# Editing an antibody Fv against the RNA-binding protein KhpA

The target, KhpA from Lentisphaerota (possibly a single domain): MPEDVKDLECFVDYVVRALVDYPDQVKVIYETRGQDESLIKIDCNKEDVGKIVGKKGKTIMAIRSLVSGAAGRMQKKVSVEVND

The starting Fv, numbered sequentially along each chain: VH: QVQLVQSGAEVKKPGASVKVSCKASGYNFDRYNISWVRQAPGQGIEWMGWIKIKDGKTNYAQKVQGRVTMTTDRSTSTAYMDLRSLRSDDTAVYYCARQPVYDDKYYDPQDTMAVWGQGTTVTVSS VL: DVVMTQSPLSLPVTLGQPASISCRSSQSLLDKDGDIDLNWFQQRPGQSPRRLIYKVSYLDSGVPDRFSGSGSGTDFTLKISRVEAEDVGFYYCMQDLGGRITFGGGTKVEIK

Folding the sequences together gives this model.
């Protein structure tokens, strides 16, 4: 995992674990999608997916906006997905 | 990985029916809708409707209302679209696409029609 | 149902030059929460449609950053900052307000 993406992975992990009922089941998985593009996948207890997504997706979209903003300062594209 | 695989091409005569299948894999089939669209040769994309997999509720486009029935087989993770009383202007490529359940507390806008089937060509000729 | 009108219908572009596609809805796409779920799709010749952009301006994974989306209310724009040969094809906007989906009529992007 590139060092400059490690902070974003840690940020997502921290926030997600704070949102869910089963934080010990949270796995944040980093994948490279090409030069300067990465994907952060969130695995969790299925009962917790709604807590990460939030009503009308507002929580996950907030996480994506922050990750995208921070990644943009590093001239990188970082996407976030919640695994179902 | 998330995948939608459709049945093969069909050739039909006017007045017949066609049933296209869409088999899902790599995700929790029951938690989503399947939307159906079609595209006539040289034309744009036309939405036909969706089916909510969990309970079978449907919502059909006005143009095909009364001629279309969408169903599922949850045991095989397969959605079906049945179009009756075929006309020559029903000739098109038919696609299924995964869609989040509308009016669901849990709704991720990143999921909306992000995954499509490969398409099924239906030709209606006399 | 909401009518989505795209312009232009055909857009010949020189390689490396920008392209801009407009999509207009017959009514505001704002939902009750103040959100707009406006999507853009690309269809290369002989292929299934592929989503490029969701929620007006969010790029899908794997979509080059030369694509961008913007707009509000009833007026939306897809931009390609520098057109490449692989960008040839049709582009469609799509809305899903109220659970009923409509697509724009499409814009053909081609190299002149």
């Amino acid at each position: 995992m590139p060092e400059d993406v490690k902070d974003l992975e840690c940020f997502v992990d921290y926030v997600v674990r704070a949102l869910v009922d089963y934080p010990d089941q949270v796995k944040v998985i980093y994948e490279t999608r090409g030069q300067d593009e990465s994907l952060i996948k969130i695995d969790c207890n299925k009962e917790d997916v709604g807590k990460i997504v939030g009503k009308k997706g507002k929580t996950i979209m907030a996480i994506r906006s922050l990750v995208s903003g921070a990644a943009g300062r590093m001239q990188k594209k970082v996407s976030v997905e919640v695994n179902d | 990985q998330v995948q939608l695989v459709q049945s093969g091409a069909e050739v039909k005569k006017p007045g017949a029916s066609v049933k296209v299948s869409c088999k899902a894999s790599g995700y929790n089939f029951d938690r989503y809708n399947i939307s159906w669209v079609r595209q006539a040769p040289g034309q744009g994309i036309e939405w036909m409707g969706w089916i909510k997999i969990k309970d079978g509720k449907t919502n059909y486009a006005q143009k095909v209302q009364g001629r279309v029935t969408m169903t599922t087989d949850r045991s095989t993770s397969t959605a079906y679209m049945d179009l009756r009383s075929l006309r020559s202007d029903d000739t098109a490529v038919y696609y299924c696409a995964r869609q989040p359940v509308y009016d669901d507390k849990y709704y991720d806008p990143q999921d909306t029609m992000a995954v499509w089937g490969q398409g099924t060509t239906v030709t209606v000729s006399s | 149902d909401v009518v989505m009108t795209q312009s232009p219908l055909s857009l010949p572009v020189t390689l490396g030059q920008p392209a801009s596609i407009s999509c207009r809805s017959s009514q505001s796409l704002l939902d009750k929460d103040g959100d707009i779920d406006l999507n853009w799709f690309q269809q290369r010749p002989g292929q299934s449609p592929r989503r490029l952009i969701y929620k007006v301006s969010y790029l899908d994974s794997g979509v080059p950053d030369r694509f961008s989306g913007s707009g509000s209310g009833t007026d939306f724009t897809l931009k390609i900052s520098r057109v490449e040969a692989e960008d040839v094809g049709f582009y469609y906007c799509m809305q899903d307000l109220g659970g009923r989906i409509t697509f724009g009529g499409g814009t053909k992007v081609e190299i002149k």

Every structure and binding outcome here was predicted by computer, and none was measured.

## 1. H:Val101, H:Lys105 and H:Gln110

Introduced into the binder, H:p.Val101Ile, H:p.Lys105Arg and H:p.Gln110Asp severely compromised predicted affinity. (H: and L: mark the binder's heavy and light chains; unprefixed residues are the target's.) In CDR-H3, H:Val101 had no steady contact, H:Lys105 shared a backbone hydrogen bond with Lys56, and H:Gln110 lay against Arg64 and hydrogen-bonded to it. The variant could not be placed reliably, so the starting design remained the incumbent.

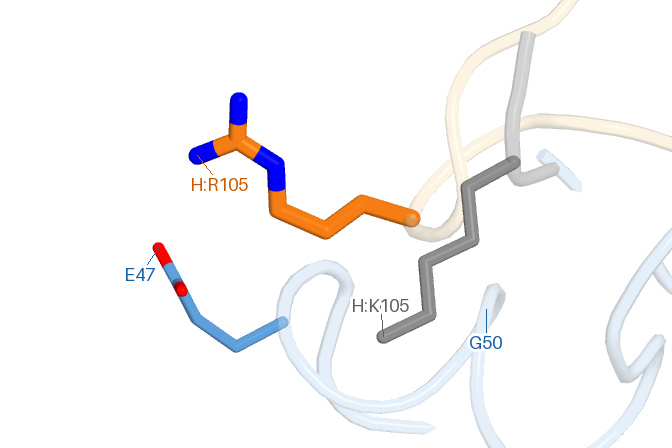
H:p.Lys105Arg near Glu47 and Gly50, overlaid on the earlier pose, with the old side chain gray, the new one orange and target residues blue. In every panel, a dashed line is a polar contact in that particular model; the text counts only contacts that most of the models share.

## 2. H:Asn28 and H:Pro109

Checked in silico, H:p.Asn28Ile with H:p.Pro109Gly looked like a major downgrade. H:Asn28 had no regular partner, but H:Pro109 rested on Met61 in a target helix. Glycine may have removed that nonpolar contact and loosened CDR-H3, though no dependable pose emerged to confirm it.

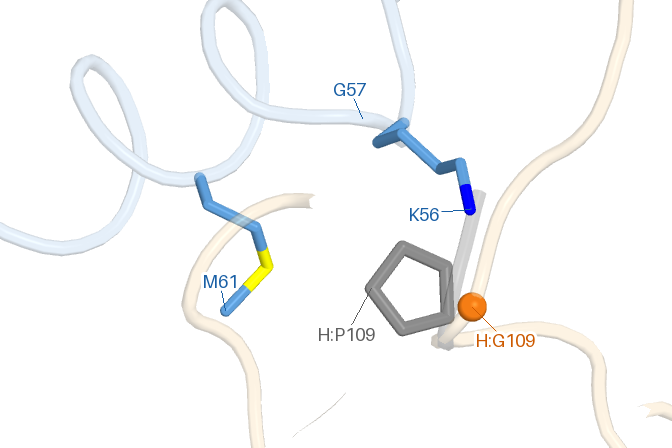
H:p.Pro109Gly overlaid on the earlier pose, with Lys56, Gly57 and Met61.

## 3. H:Val101, H:Lys105 and H:Asp108

With H:p.Val101Ile, H:p.Lys105Gly and H:p.Asp108Asn, predicted affinity was far lower than the incumbent's. H:Asp108 had formed a salt bridge with Arg64, which neutral asparagine cannot do, and glycine may have unsettled the backbone bond to Lys56. The binding mode became uncertain.

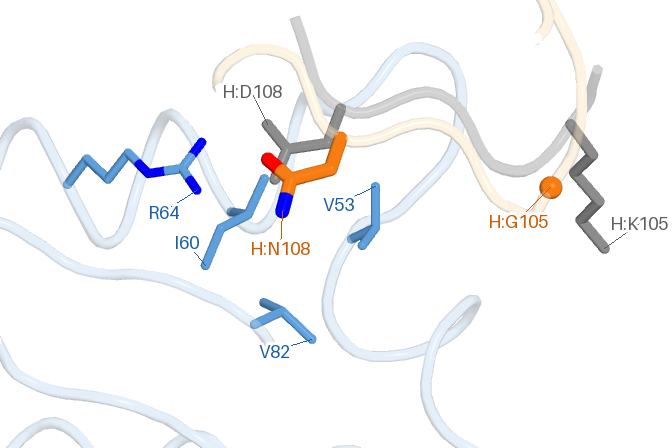
H:p.Lys105Gly and H:p.Asp108Asn overlaid on the earlier pose, with Val53, Ile60, Arg64 and Val82.

## 4. H:Asp108 and L:Tyr54

Given H:p.Asp108Asn and L:p.Tyr54Asn, the binder was expected to bind much worse. The edits removed both the charge facing Arg64 and a framework ring that lay against Met61. Either loss could explain why the model found no convincing fit.

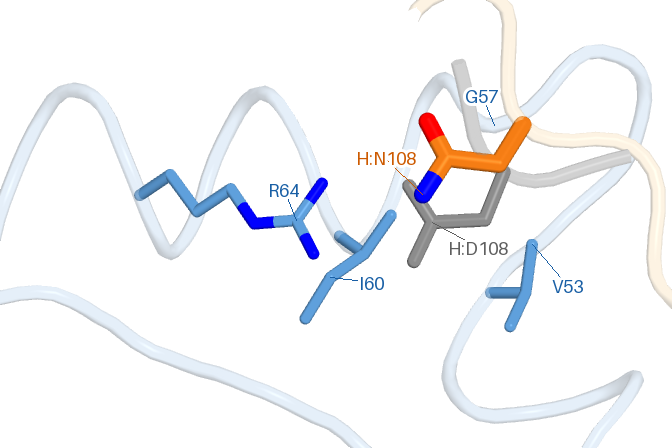
H:p.Asp108Asn with Val53, Gly57, Ile60 and Arg64.

## 5. H:Tyr32, H:Tyr107 and L:Ser61

Together, H:p.Tyr32Glu, H:p.Tyr107Arg and L:p.Ser61Leu sharply reduced computed affinity. H:Tyr32 had grazed Asp84, and L:Ser61 had brushed the strand residues Arg33, Glu37 and Ser79. H:Tyr107 leaned on Lys56 and bonded backbone to backbone with Gly57. The new pose was unresolved, but glutamate near Asp84 and arginine near Lys56 both risked repulsion.

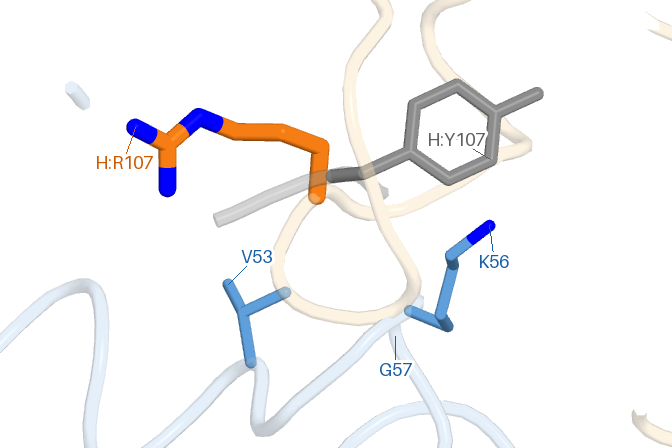
H:p.Tyr107Arg overlaid on the earlier pose, with Val53, Lys56 and Gly57.

## 6. H:Asp108 and L:Ser61

In silico, H:p.Asp108Glu plus L:p.Ser61Asn looked like a steep downgrade, with no trustworthy pose. Glutamate kept the charge that had paired with Arg64 but added a carbon. Perhaps that bridge needed aspartate's exact reach, or perhaps asparagine fitted poorly against the target's strands.

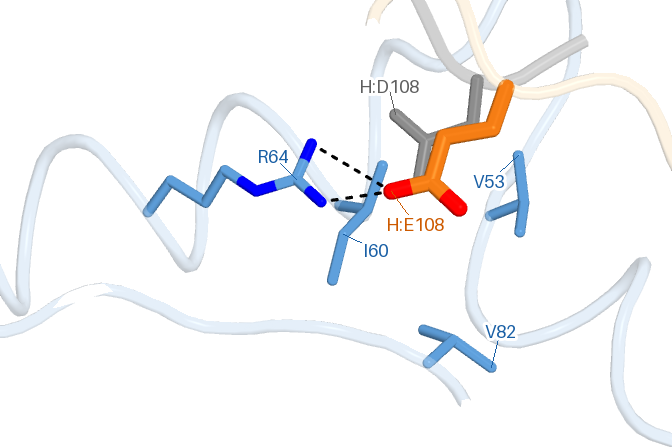
H:p.Asp108Glu with Val53, Ile60, Arg64 and Val82.

## 7. H:Tyr32 and L:Lys55

The variant carrying H:p.Tyr32Phe and L:p.Lys55Arg had higher predicted affinity and became the incumbent. H:Phe32 settled against Asp84, which tyrosine had only skimmed. In CDR-L2, L:Arg55 traded lysine's contact with Met61 for a hydrogen bond to the Lys56 backbone, plausibly through its longer reach. H:Asp108 also gained contact with Val53. Neither edit could be credited alone.

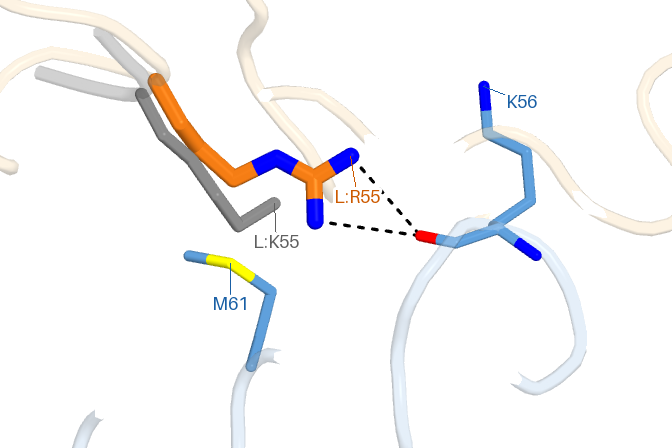
L:p.Lys55Arg with Lys56 and Met61.

## 8. H:Arg31, H:Asp108 and L:Arg55

With H:p.Arg31Tyr, H:p.Asp108Tyr and L:p.Arg55Lys in place, modelled binding was far worse. Tyrosines could replace neither the salt bridge from H:Arg31 to Asp84 nor that from H:Asp108 to Arg64, and the arginine bonded to Lys56 was gone too. No reliable arrangement was found.

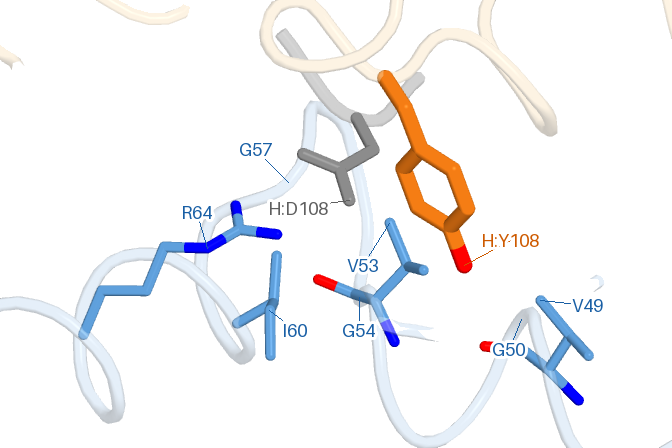
H:p.Asp108Tyr overlaid on the earlier pose, with Val49, Gly50, Val53, Gly54, Gly57, Ile60 and Arg64.

## 9. H:Asn28, H:Lys105 and H:Asp108

Introducing H:p.Asn28Ser, H:p.Lys105Leu and H:p.Asp108Asn badly compromised predicted affinity and left the pose in doubt. H:Asn28 had only brushed Lys46 and Asp84, and H:Lys105 had bonded to Lys56 through its backbone. Losing the charge opposite Arg64 was again the likeliest cause.

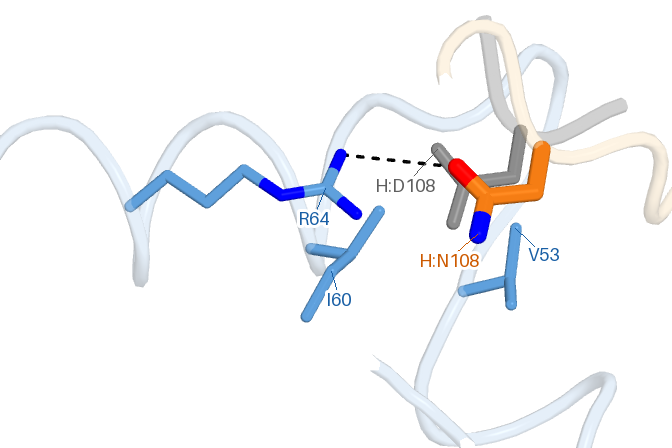
H:p.Asp108Asn with Val53, Ile60 and Arg64.

## 10. H:Pro109, L:Asp33 and L:Tyr54

Checked computationally, H:p.Pro109Met, L:p.Asp33Glu and L:p.Tyr54Glu looked like a severe downgrade. In CDR-L1, L:Asp33 had touched Lys56, while the other two positions held Met61. Replacing their rings with a flexible chain and a charge probably suited that methionine poorly, but the complex was too uncertain to tell.

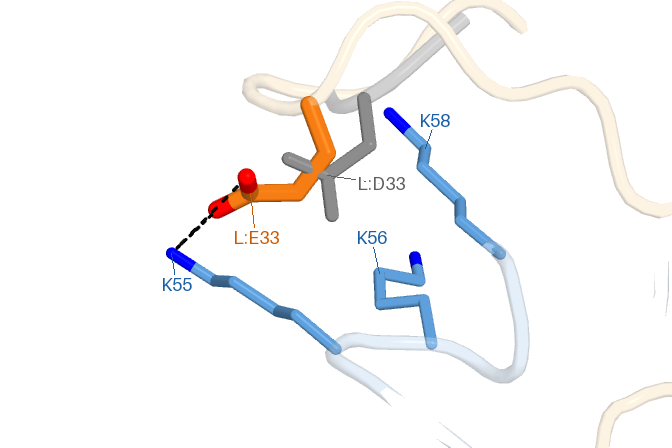
L:p.Asp33Glu with Lys55, Lys56 and Lys58.

## 11. H:Tyr106, H:Asp108 and L:Asp35

For H:p.Tyr106Ile, H:p.Asp108Ala and L:p.Asp35Asn, computed affinity fell far below the incumbent's, without a credible pose. H:Tyr106 had covered Gly50 and Gly54, a surface that may favor a flat ring over branched isoleucine. Alanine could not bridge to Arg64, and L:Asp35 had only grazed Lys56.

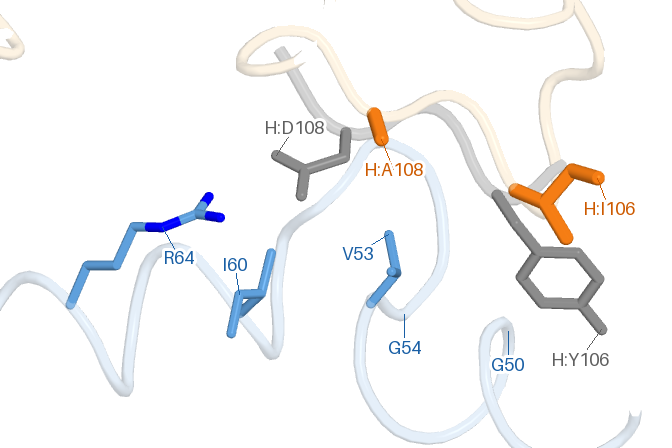
H:p.Tyr106Ile and H:p.Asp108Ala overlaid on the earlier pose, with Gly50, Val53, Gly54, Ile60 and Arg64.

## 12. H:Tyr107, L:Arg55 and L:Ser61

Once H:p.Tyr107Ser, L:p.Arg55Asp and L:p.Ser61Thr were made, the binder was predicted to bind worse. H:Ser107 kept the backbone bond to Gly57 but lost the ring's contact with Lys56, and L:Asp55 held nothing steadily. L:Thr61 gained a hydrogen bond to Ser79, apparently too little to offset the looser grip on Lys56.

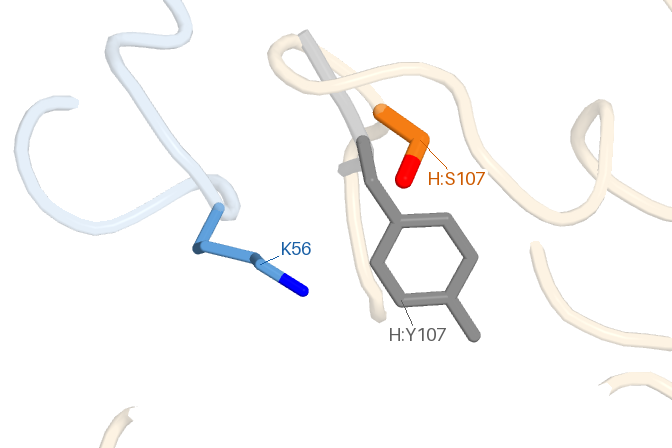
H:p.Tyr107Ser with Lys56.

## 13. H:Lys105, L:Asp33 and L:Asp35

Introduced together, H:p.Lys105Arg, L:p.Asp33Tyr and L:p.Asp35Thr improved predicted affinity, and all three were carried forward. L:Tyr33 lay against Lys55 as well as Lys56 and made a backbone hydrogen bond with Lys58, while L:Thr35 nestled against Lys56 and Lys58. Lysine's long hydrocarbon stem may explain why uncharged residues suited this patch.

H:Arg105 gave up the backbone bond to Lys56 and only skimmed Gly50, Val53 and Gly54. Elsewhere, salt bridges linked L:Asp37 to Lys56 and L:Asp65 to Lys77, and H:Tyr106 met Val49. The H:Asp108 contact with Val53 and an L:Asp60 backbone bond to Lys77 disappeared.

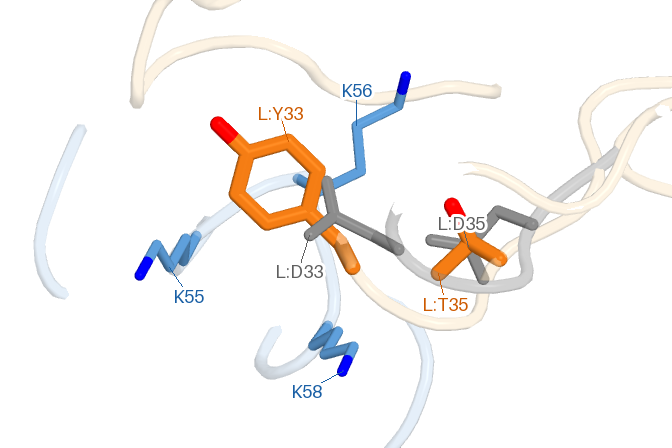
L:p.Asp33Tyr and L:p.Asp35Thr with Lys55, Lys56 and Lys58.

## 14. H:Lys52 and L:Tyr54

In silico, H:p.Lys52Arg with L:p.Tyr54Phe looked like an upgrade and became the incumbent. The CDR-H2 position had no steady contact either way, and L:Phe54 sat on Met61 as tyrosine had, suggesting the hydroxyl was dispensable. L:Tyr58 gained contact with Arg64 but lost its hydrogen bond to Ser65, and Lys77 regained its L:Asp60 bond while losing the L:Asp65 bridge. These exchanges did not clearly explain the gain.

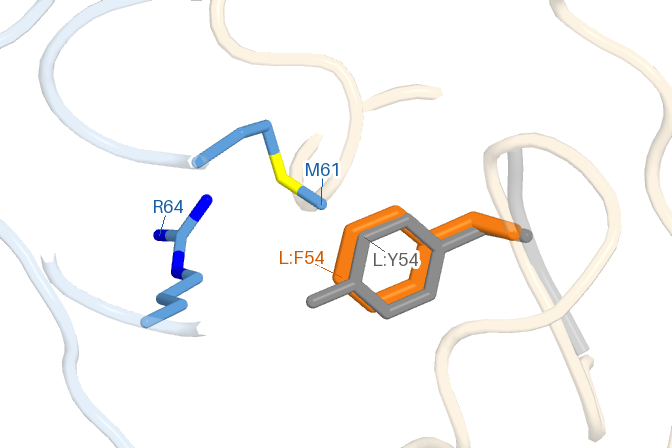
L:p.Tyr54Phe with Met61 and Arg64.

## 15. H:Tyr102 and L:Arg55

The H:p.Tyr102Pro and L:p.Arg55His variant had lower predicted affinity than the incumbent. Proline lost tyrosine's contact with Lys56. Histidine still touched Met61, as arginine had in the incumbent, but made no bond to the Lys56 backbone. Those losses seemingly outweighed any relief from removing a positive charge beside that lysine.

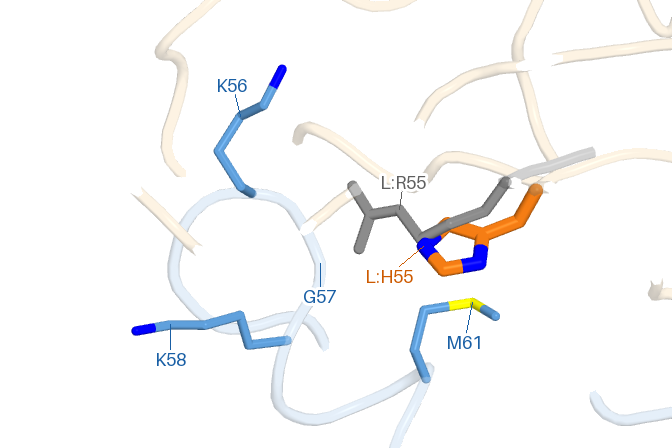
L:p.Arg55His with Lys56, Gly57, Lys58 and Met61.

## 16. L:Arg55 and L:Ser61

With L:p.Arg55Ser and L:p.Ser61Asn, the binder was expected to bind much worse. L:Ser55 lost the bond to Lys56 and scarcely reached Met61. L:Ser61 had hydrogen-bonded to Arg33 and Glu37, whereas asparagine merely brushed Glu37, Leu39, Lys77 and Ser79. Weakening two separate footholds probably accounted for the large drop.

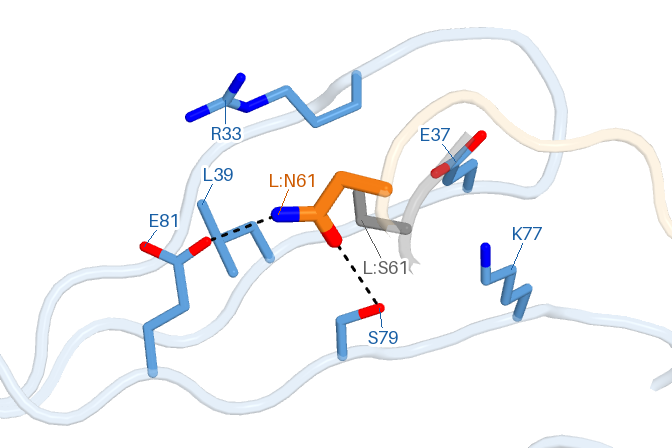
L:p.Ser61Asn with Arg33, Glu37, Leu39, Lys77, Ser79 and Glu81.

## What KhpA wants from a binder

Variant 14 was the best overall, with a confidently modelled interface and far better predicted binding than the start. It carried H:p.Tyr32Phe, H:p.Lys52Arg, H:p.Lys105Arg, L:p.Asp33Tyr, L:p.Asp35Thr, L:p.Tyr54Phe and L:p.Lys55Arg.

Its sequence: VH: QVQLVQSGAEVKKPGASVKVSCKASGYNFDRFNISWVRQAPGQGIEWMGWIRIKDGKTNYAQKVQGRVTMTTDRSTSTAYMDLRSLRSDDTAVYYCARQPVYDDRYYDPQDTMAVWGQGTTVTVSS VL: DVVMTQSPLSLPVTLGQPASISCRSSQSLLDKYGTIDLNWFQQRPGQSPRRLIFRVSYLDSGVPDRFSGSGSGTDFTLKISRVEAEDVGFYYCMQDLGGRITFGGGTKVEIK

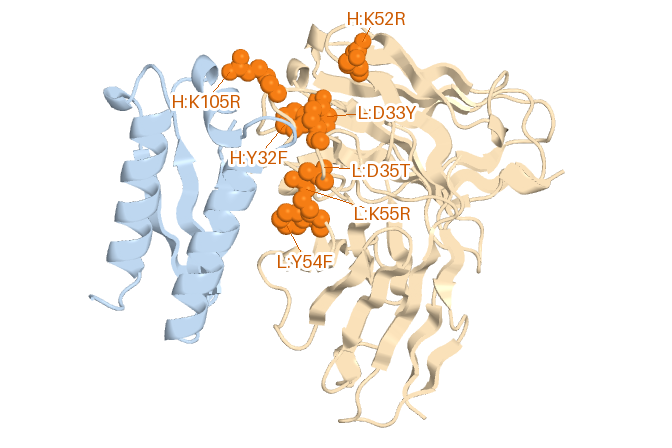
The whole final complex, with the target pale blue, the binder pale orange and side chains that differ from the start as orange spheres.

No edit was tested alone, so these preferences are inferences. The predictions favored surrounding Lys56 with tyrosines at H:102, H:107 and L:33, threonine at L:35, aspartates at L:31 and L:37, and arginine at L:55 to reach its backbone.

Along the helices, they favored H:Pro109, L:Phe54 and L:Tyr58 around Met61, H:Asp108 and H:Gln110 against Arg64, and H:Tyr106 over Val49 and Gly50. At the edges, H:Arg31 paired with Asp84, and the small L:Ser61 bonded to Arg33 and Glu37.

The predictions argued most strongly against replacing H:Asp108, even with glutamate. They also disfavored removing the rings around Lys56 and Met61, shortening L:Arg55 and enlarging L:Ser61.